# Fitting a minibinder to the strands of osmotically inducible protein C

The surface covered by this binder is a set of β-strands and neighboring loops on osmotically inducible protein C from Flavobacterium, together with stretches near both ends of the chain. It mixes hydrophobic side chains with charged residues and exposed backbone.

Target sequence: MKPQSINVLGYTGNNSQFVVKTLNTDLRINQNAQAAVPGIASPYEYILAGFAGCINALGQLVAAELGINLKSLQIEITGSLNTDVVSGISGKVRPGFNSIEIVLKPAAAAPLETLQRWMKEVRFRSPLYDNLVNNTPVKLNLFKEYTAVN

The starting design, a helical minibinder of 93 residues: SNLSEVEQQELFTRFLRFMSNAMAYLAEHGADEEIAEKQVRAFIDKLSPDEIEYLKEIVENQEKNFGPEELESEDGRNFLLILKTMKRLLEQR

A model of the two together, with the target as the first chain:
């Protein structure tokens, strides 16, 4: 087993933007998930975008493995979310996405059966798909630096 | 770069962890260029020559991507202070 670490660092840039440092670029995320800011995506959109990107990368790889000439691939993802718990309103709904639908729209001159094999392989090998449908250990830690006494 | 892709990812992780810890210290004790310099020297003195070369690439990319809006927060200002300190010290090596 050869695990790799992926690390990002986020902090508030200003009142509208949370800035996330990555290796090659910065991401700017709307700090208020419920208020639109032009040109800046919401945290929920970033999650779905990352999922789409992950599926696309594997989709291209698997298509090459199966000899599919994938002329294009569109990925539409729709998530349904209730914000009551996030807003402090108690209820019977959980705070996460209660459903996610993924539609793969390939343009390729391959038979339907071949595209179904491609989709099945993408599903089974997709890291973020696996994280959504299976439990993943999560550890939450608090780090607090205090002013030294003396 | 002479680092493998895995080694590059590992150095970036170490860089971000260093930045985060150094920023947290400055946020609690006050921004200070001499403190930032001590922190950065301790970090880069442990690096191999190949790691130093890749770190220069990381710092250049982080500086290029830094936005003026980040100066509106203490964390953004501290990130830039540490980053510019690192760039300066790397140029001396």
């Amino acid at each position: 087993m050869k695990p790799q670490s992926i690390n990002v660092l986020g902090y508030t840039g200003n009142n509208s933007q949370f800035v996330v440092k990555t290796l090659n670029t910065d991401l700017r995320i709307n700090q208020n998930a419920q208020a639109a800011v032009p040109g800046i995506a919401s945290p929920y959109e970033y999650i779905l975008a990352g999922f789409a990107g992950c599926i696309n990368a594997l989709g291209q790889l698997v298509a090459a493995e199966l000899g599919i000439n994938l002329k294009s691939l569109q990925i539409e993802i729709t998530g349904s979310l209730n914000t009551d718990v996030v807003s402090g309103i108690s209820g019977k709904v959980r705070p996460g996405f209660n459903s996610i639908e993924i539609v793969l729209k390939p343009a390729a001159a391959a038979p339907l059966e071949t595209l179904q094999r491609w989709m099945k392989e993408v599903r089974f090998r997709s890291p973020l798909y696996d994280n959504l449908v299976n439990n993943t250990p999560v550890k939450l830690n608090l780090f607090k630096e205090y002013t030294a006494v003396n | 770069s002479n680092l493998s892709e895995v080694e590059q990812q590992e150095l970036f992780t170490r860089f971000l962890r260093f930045m985060s810890n150094a920023m947290a210290y400055l946020a609690e004790h006050g921004a200070d260029e001499e403190i930032a310099e001590k922190q950065v020297r301790a970090f880069i003195d442990k690096l191999s020559p190949d790691e130093i070369e890749y770190l220069k690439e990381i710092v250049e990319n982080q500086e290029k991507n830094f936005g003026p809006e980040e100066l509106e927060s203490e964390d953004g200002r501290n990130f830039l202070l540490i980053l510019k300190t690192m760039k300066r010290l790397l140029e001396q090596r």

All structures and binding changes here came from computational modelling, not measurement. Each mutant was made from, and compared with, the best design so far, called the working design. Replacements always refer to the binder.

## 1. T13N, F66Q and G76L

T13 in helix 1 rested against target N7. F66, in a loop, grazed target Y11, K21, D26 and R28, while G76 in helix 5 brushed target Y11. Together, the replacements were predicted to strongly disfavor binding and were dropped. No reliable complex emerged, leaving the cause unclear.

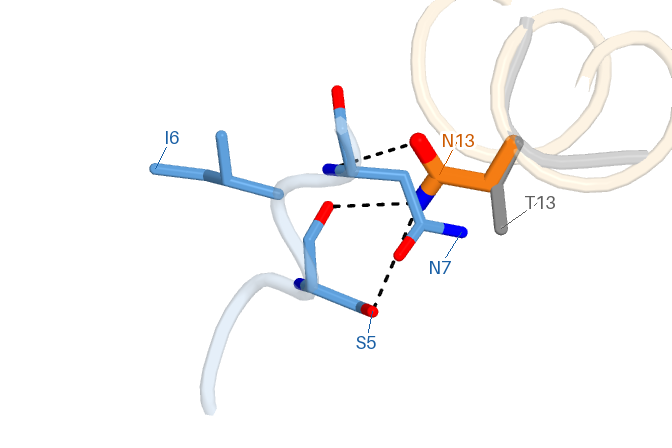
T13N near target S5, I6 and N7, with the old side chain gray, the new one orange and target residues blue. These views use one predicted model apiece and draw its polar contacts as dashes; the description keeps to bonds found in a majority of the models.

## 2. M23V and E70N

M23 in helix 1 lay against target Y11. E70 in helix 4 hydrogen-bonded to that tyrosine, touched target V19 and formed salt bridges with target K21 and R28. The model flagged a large possible affinity loss and could not place the binder confidently. Asparagine cannot form salt bridges and valine has less reach than methionine, so either could have contributed.

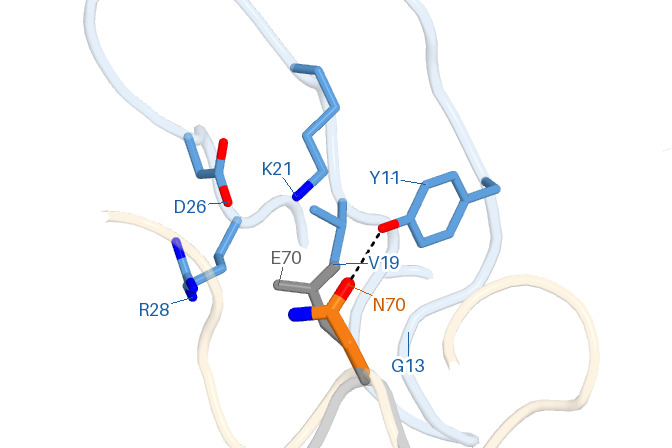
E70N with target Y11, V19, K21 and R28.

## 3. V6I and E70I

V6 in helix 1 skimmed target Q4, and E70 linked target Y11, K21 and R28. This mutant showed reduced predicted binding, with no dependable bound structure. Isoleucine offers neither charge nor side-chain hydrogen bonds, a plausible problem at position 70, although V6I was not tested separately.

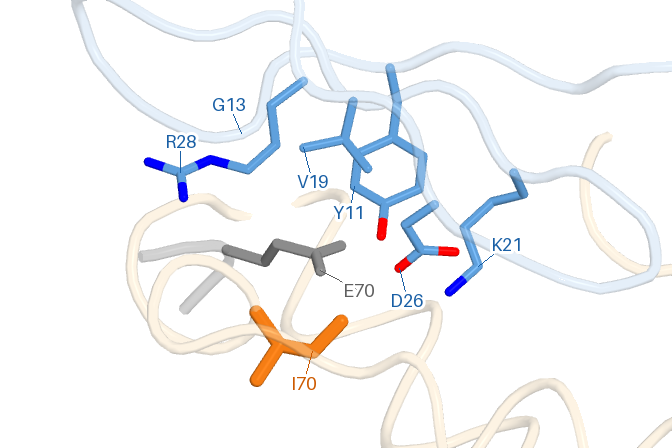
E70I with target Y11, V19, K21 and R28.

## 4. L16Y, Y25F and E70K

In helix 1, L16 nestled against target N7, V8 and L9, and Y25 lightly touched target E145. E70 paired with target K21 and R28. Predicted binding was severely impaired, and the binder's placement was uncertain. A lysine facing positive residues could be repelled. Every mutant that replaced E70 fared poorly, suggesting that it mattered, though each carried other replacements.

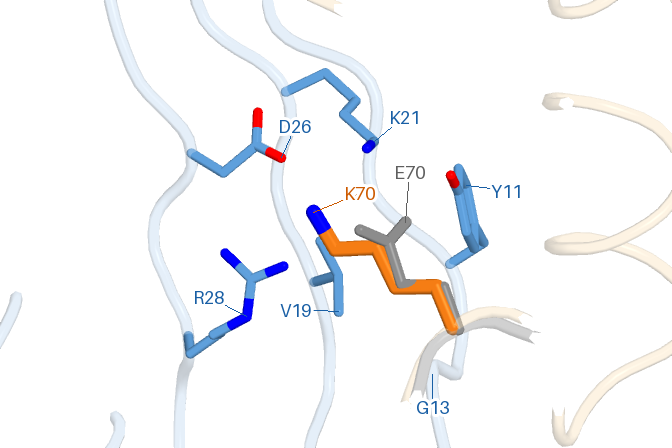
E70K with target Y11, K21, D26 and R28.

## 5. L80Y

L80 in helix 5 had no consistent contact with the target. The computed call on its replacement was neutral, and the working design kept leucine for now. Tyrosine did not engage the target either, which probably explains the result. Elsewhere, binder N61 lost its packing against target N24.

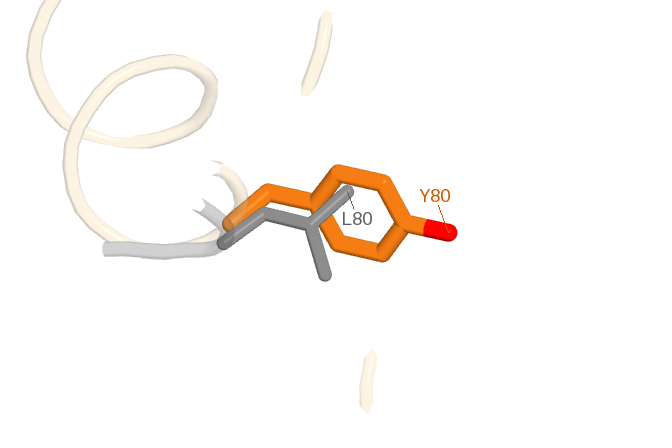
L80Y, with no target residue close enough to draw.

## 6. E72K

E72 in helix 4 leaned against target N14. Reversing its charge seemed to hurt predicted binding, so glutamate stayed. The mutant gave no trustworthy complex. A positive charge may be unwelcome here, but the original contact with a neutral asparagine does not explain why.

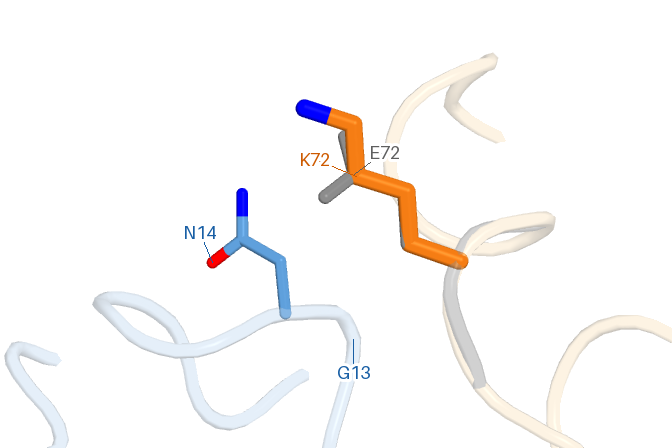
E72K beside target G13 and N14.

## 7. V6E

V6 made only glancing contact with target Q4. Glutamate had a neutral influence on predicted binding and was not kept. It found no steady partner, and binder N61 again stopped packing against target N24. Position 6 probably contributed little to the interface.

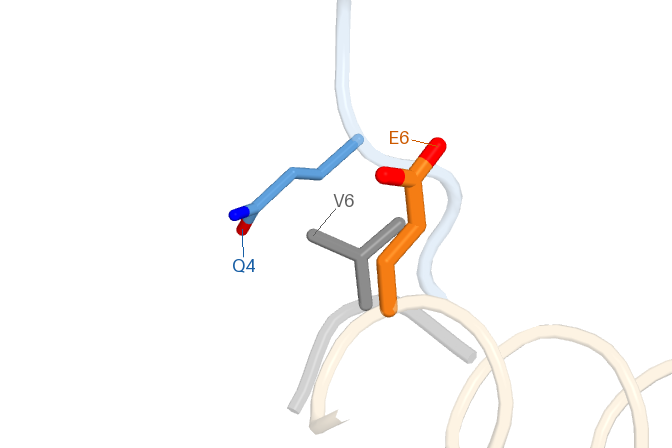
V6E near target Q4.

## 8. T13G

T13 sat against target N7, and this replacement removed its side chain. The model flagged a possible affinity gain, and T13G entered the working design. Glycine only grazed N7, while binder N61 lost its packing against target N24. The contacts do not explain the gain, though removing a branched side chain may have let helix 1 settle more comfortably.

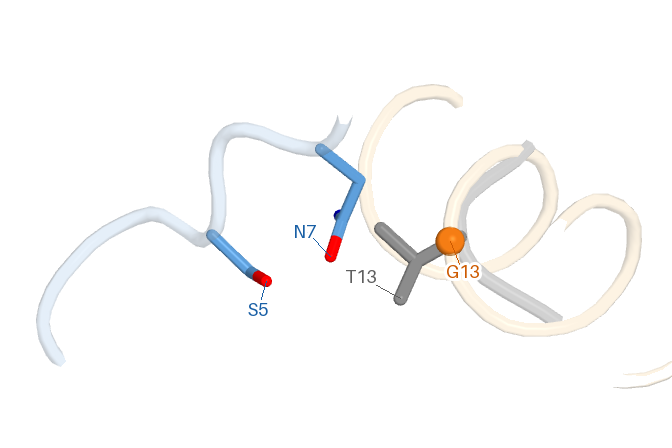
T13G near target S5 and N7.

## 9. Q62K and D75A

Q62 in helix 3 hydrogen-bonded to the backbone of target T22, and D75 in helix 5 lay against target Y11. The mutant showed improved predicted binding, and both replacements were carried forward.

K62 kept the T22 bond, reached the backbone of target T25 and formed a salt bridge with target D26. A75 still touched Y11. Elsewhere, binder E69 met target Q17, while binder Y25 lost contact with target E145 and binder N61 lost its bond to target L23. Lysine may have complemented the aspartate, and alanine may have avoided the cost of burying a charge against an aromatic ring. Neither was tested alone.

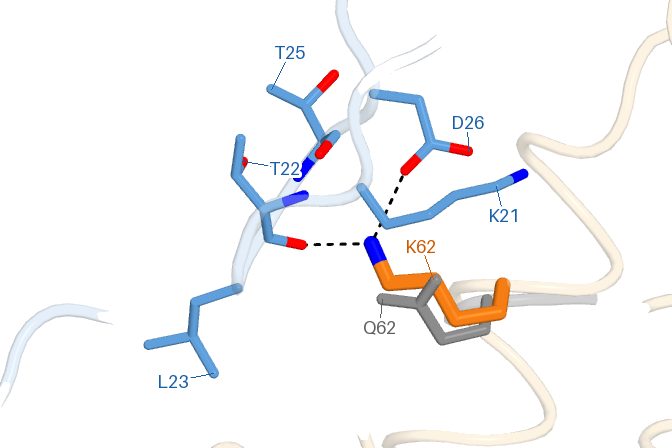
Q62K with target T22, T25 and D26.

## 10. E72Q

E72, next to target N14, was exchanged for its uncharged counterpart. Predicted binding was preserved, and the working design stayed unchanged. Glutamine maintained the N14 contact, though binder E69 lost target Q17. Read alongside E72K, this suggests that the position could do without a negative charge but tolerated lysine poorly.

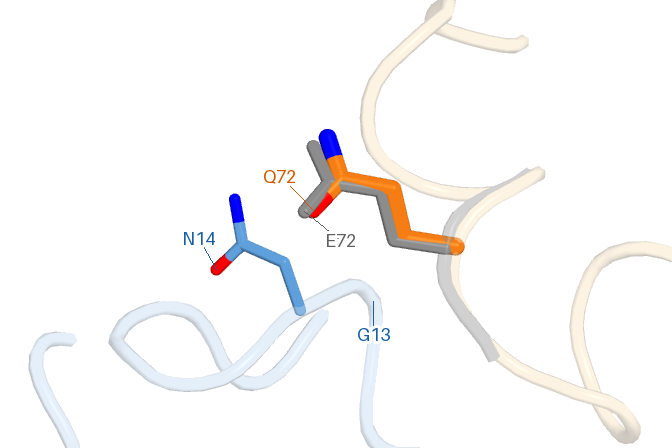
E72Q beside target G13 and N14.

## 11. L11V, A24G and L80Y

A24 in helix 1 rested on target F143, whereas L11 in the same helix and L80 in helix 5 had no lasting target contacts. The computed call was favorable, and all three replacements joined the working design.

V11 and Y80 remained out of steady contact, and G24 merely brushed target Y146. Around them, however, binder E10 gained a salt bridge with target K2, binder N21 bonded to the backbone of target T147, and binder Y25 settled against target Y146. Binder E28 and H29 let go of target E145. Removing alanine's methyl group may have allowed the target's tail to lie differently. That remains an inference, since only L80Y had been tried alone, with a neutral result.

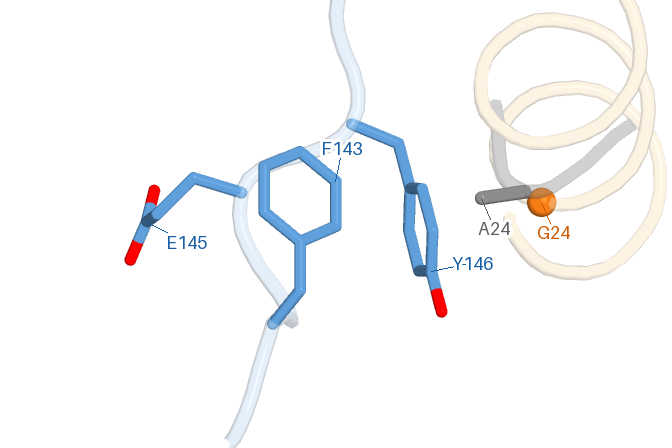
A24G near target F143, E145 and Y146.

## 12. N61H, G76R and F79Y

N61 in helix 3 touched target N24 and hydrogen-bonded to its backbone. In helix 5, G76 skimmed target Y11, and F79 pressed against target Y11 and K21. These replacements were predicted to strongly disfavor binding, and no reliable complex resulted. Larger side chains may have crowded Y11. The earlier mutant containing G76L fits that idea, but neither mutant isolated position 76.

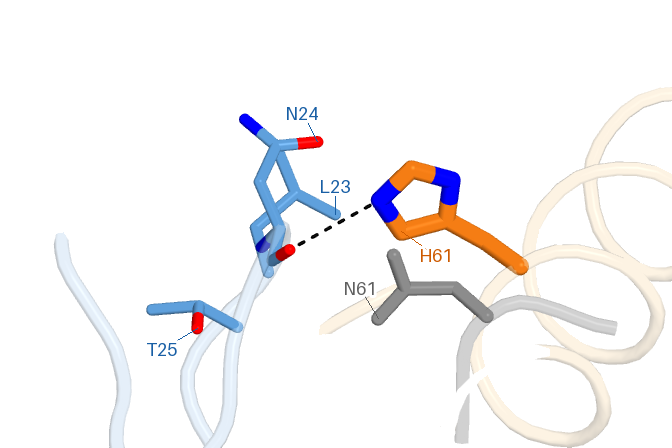
N61H with target L23, N24 and T25.

## 13. N65Q and E69D

N65 in helix 3 lay against target T25 and D26 and made a backbone hydrogen bond with target R28. E69 in helix 4 formed a salt bridge with that arginine. The model flagged little likely change in affinity, and neither replacement was kept. Q65 hydrogen-bonded to T25 and the D26 backbone, and D69 retained the salt bridge. The new bonds may have been offset by losing the backbone bond with R28 and binder K62's bond to T25.

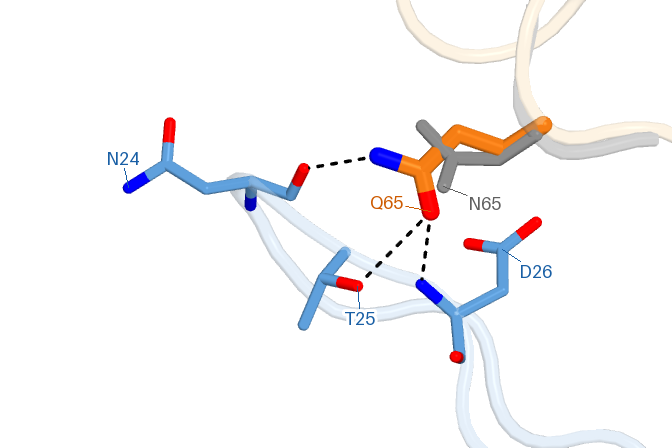
N65Q with target N24, T25 and D26.

## 14. N61Q and E72M

N61 bonded to the backbone of target N24, and E72 touched target N14. The mutant showed reduced predicted binding. Q61 bonded to the backbone of target L23 instead, while M72 stayed against N14, joined by binder E69. Binder E10, N65 and S73 lost, respectively, a salt bridge with target K2, packing against target T25 and a hydrogen bond to target G13. Such scattered losses suggest that the binder shifted, perhaps to accommodate the longer glutamine.

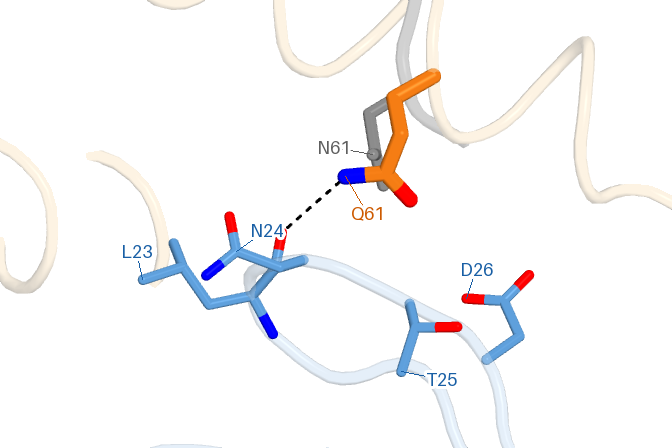
N61Q with target L23, N24, T25 and D26.

## 15. L16N, S20R and E72Q

L16 covered target N7, V8 and L9, S20 touched L9 from the next turn of helix 1, and E72 met target N14. The combination seemed binding-neutral in the model and was set aside. N16 hydrogen-bonded to N7 and still touched L9, while R20 and Q72 kept their predecessors' partners. The new bond may have compensated for losses at the tail, where binder N21 lost its bond to target T147's backbone and binder Y25 left target Y146 and A148.

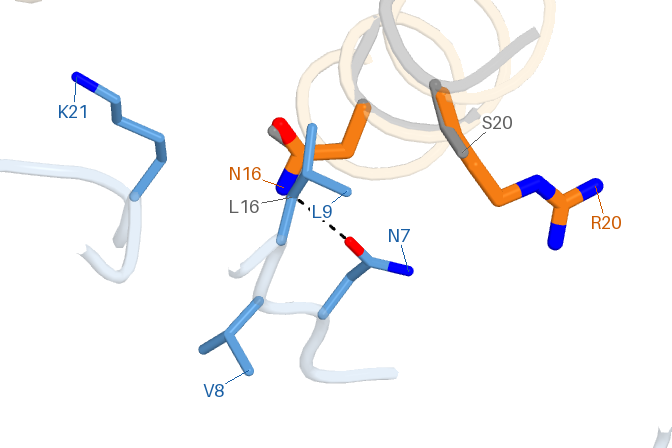
L16N and S20R with target N7, V8, L9 and K21.

## 16. L16M and S20P

L16 lay across target N7, V8 and L9, with S20 also against L9. Predicted binding under these replacements was impaired. Both new residues kept those contacts, but binder Q39 and K62 lost hydrogen bonds to the backbone of target A148 and T25, respectively. Proline lacks the backbone NH that helps hold a helix together and may have distorted helix 1, although methionine's role cannot be excluded.

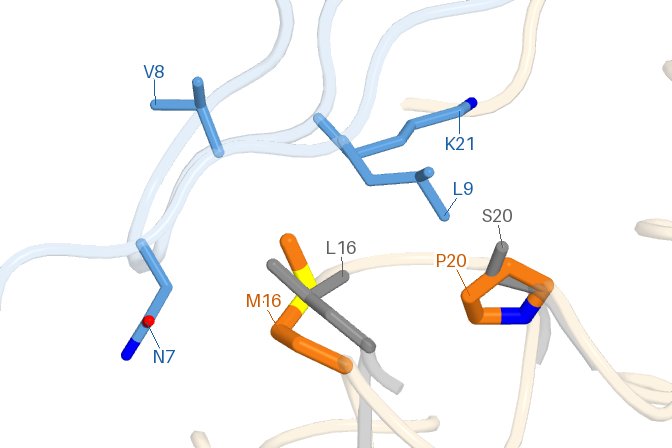
L16M and S20P with target N7, V8, L9 and K21.

## 17. E34A

E34 in helix 2 had no regular target partner. The computed call on alanine was neutral, and it was not adopted. A34 also stayed clear of the target, which probably explains the tolerance. Binder E69 and E70 gained packing against target N14 and Y11, respectively, while binder N65 lost target T25.

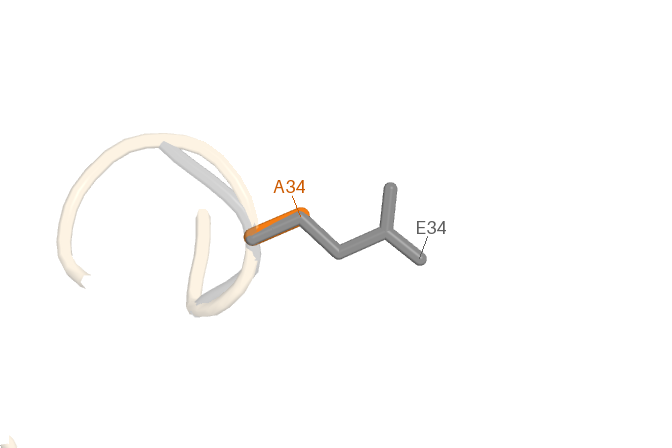
E34A, with no target residue close enough to draw.

## What this target wants from a binder

The best design was mutant 11, carrying L11V, T13G, A24G, Q62K, D75A and L80Y. Its predicted binding was far better than the starting design's, and its interface was modelled with confidence.

Final sequence: SNLSEVEQQEVFGRFLRFMSNAMGYLAEHGADEEIAEKQVRAFIDKLSPDEIEYLKEIVENKEKNFGPEELESEAGRNFYLILKTMKRLLEQR

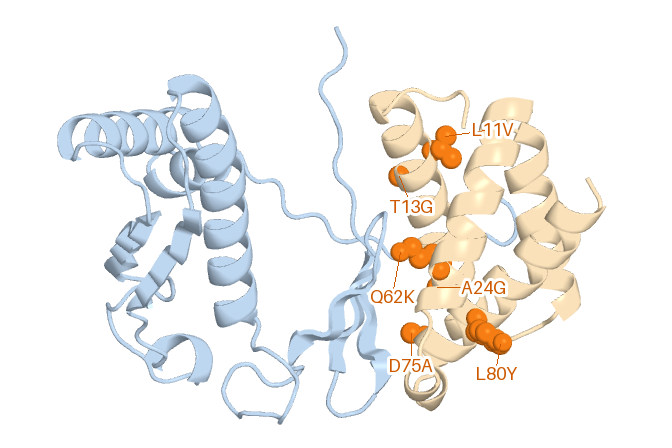
The final complex, with the target pale blue, the binder pale orange and side chains that differ from the start shown as orange spheres.

The predictions favored nonpolar coverage of the strands and an adjoining loop. Binder M23, A75 and F79 surrounded target Y11, binder F12 covered target T22 and L23, and binder L16 lay along target N7 to L9, although asparagine was tolerated at 16 in one combination.

They also favored matched charges: glutamate at binder position 70 facing target K21 and R28, an acidic residue at 69 facing R28, and lysine at 62 facing target D26. Polar binder residues secured exposed backbone, with N61 bonding to target N24, S73 to target T12 and G13, and N21, Q39 and K46 to the target's tail.

Small residues had a place too. Glycine was favored at binder position 13, accompanied a gain at 24 and looked safest at 76. The predictions argued against lysine at 72 and, less directly because those mutants carried several replacements, against removing E70, enlarging N61, adding bulk around target Y11 or putting proline at binder position 20.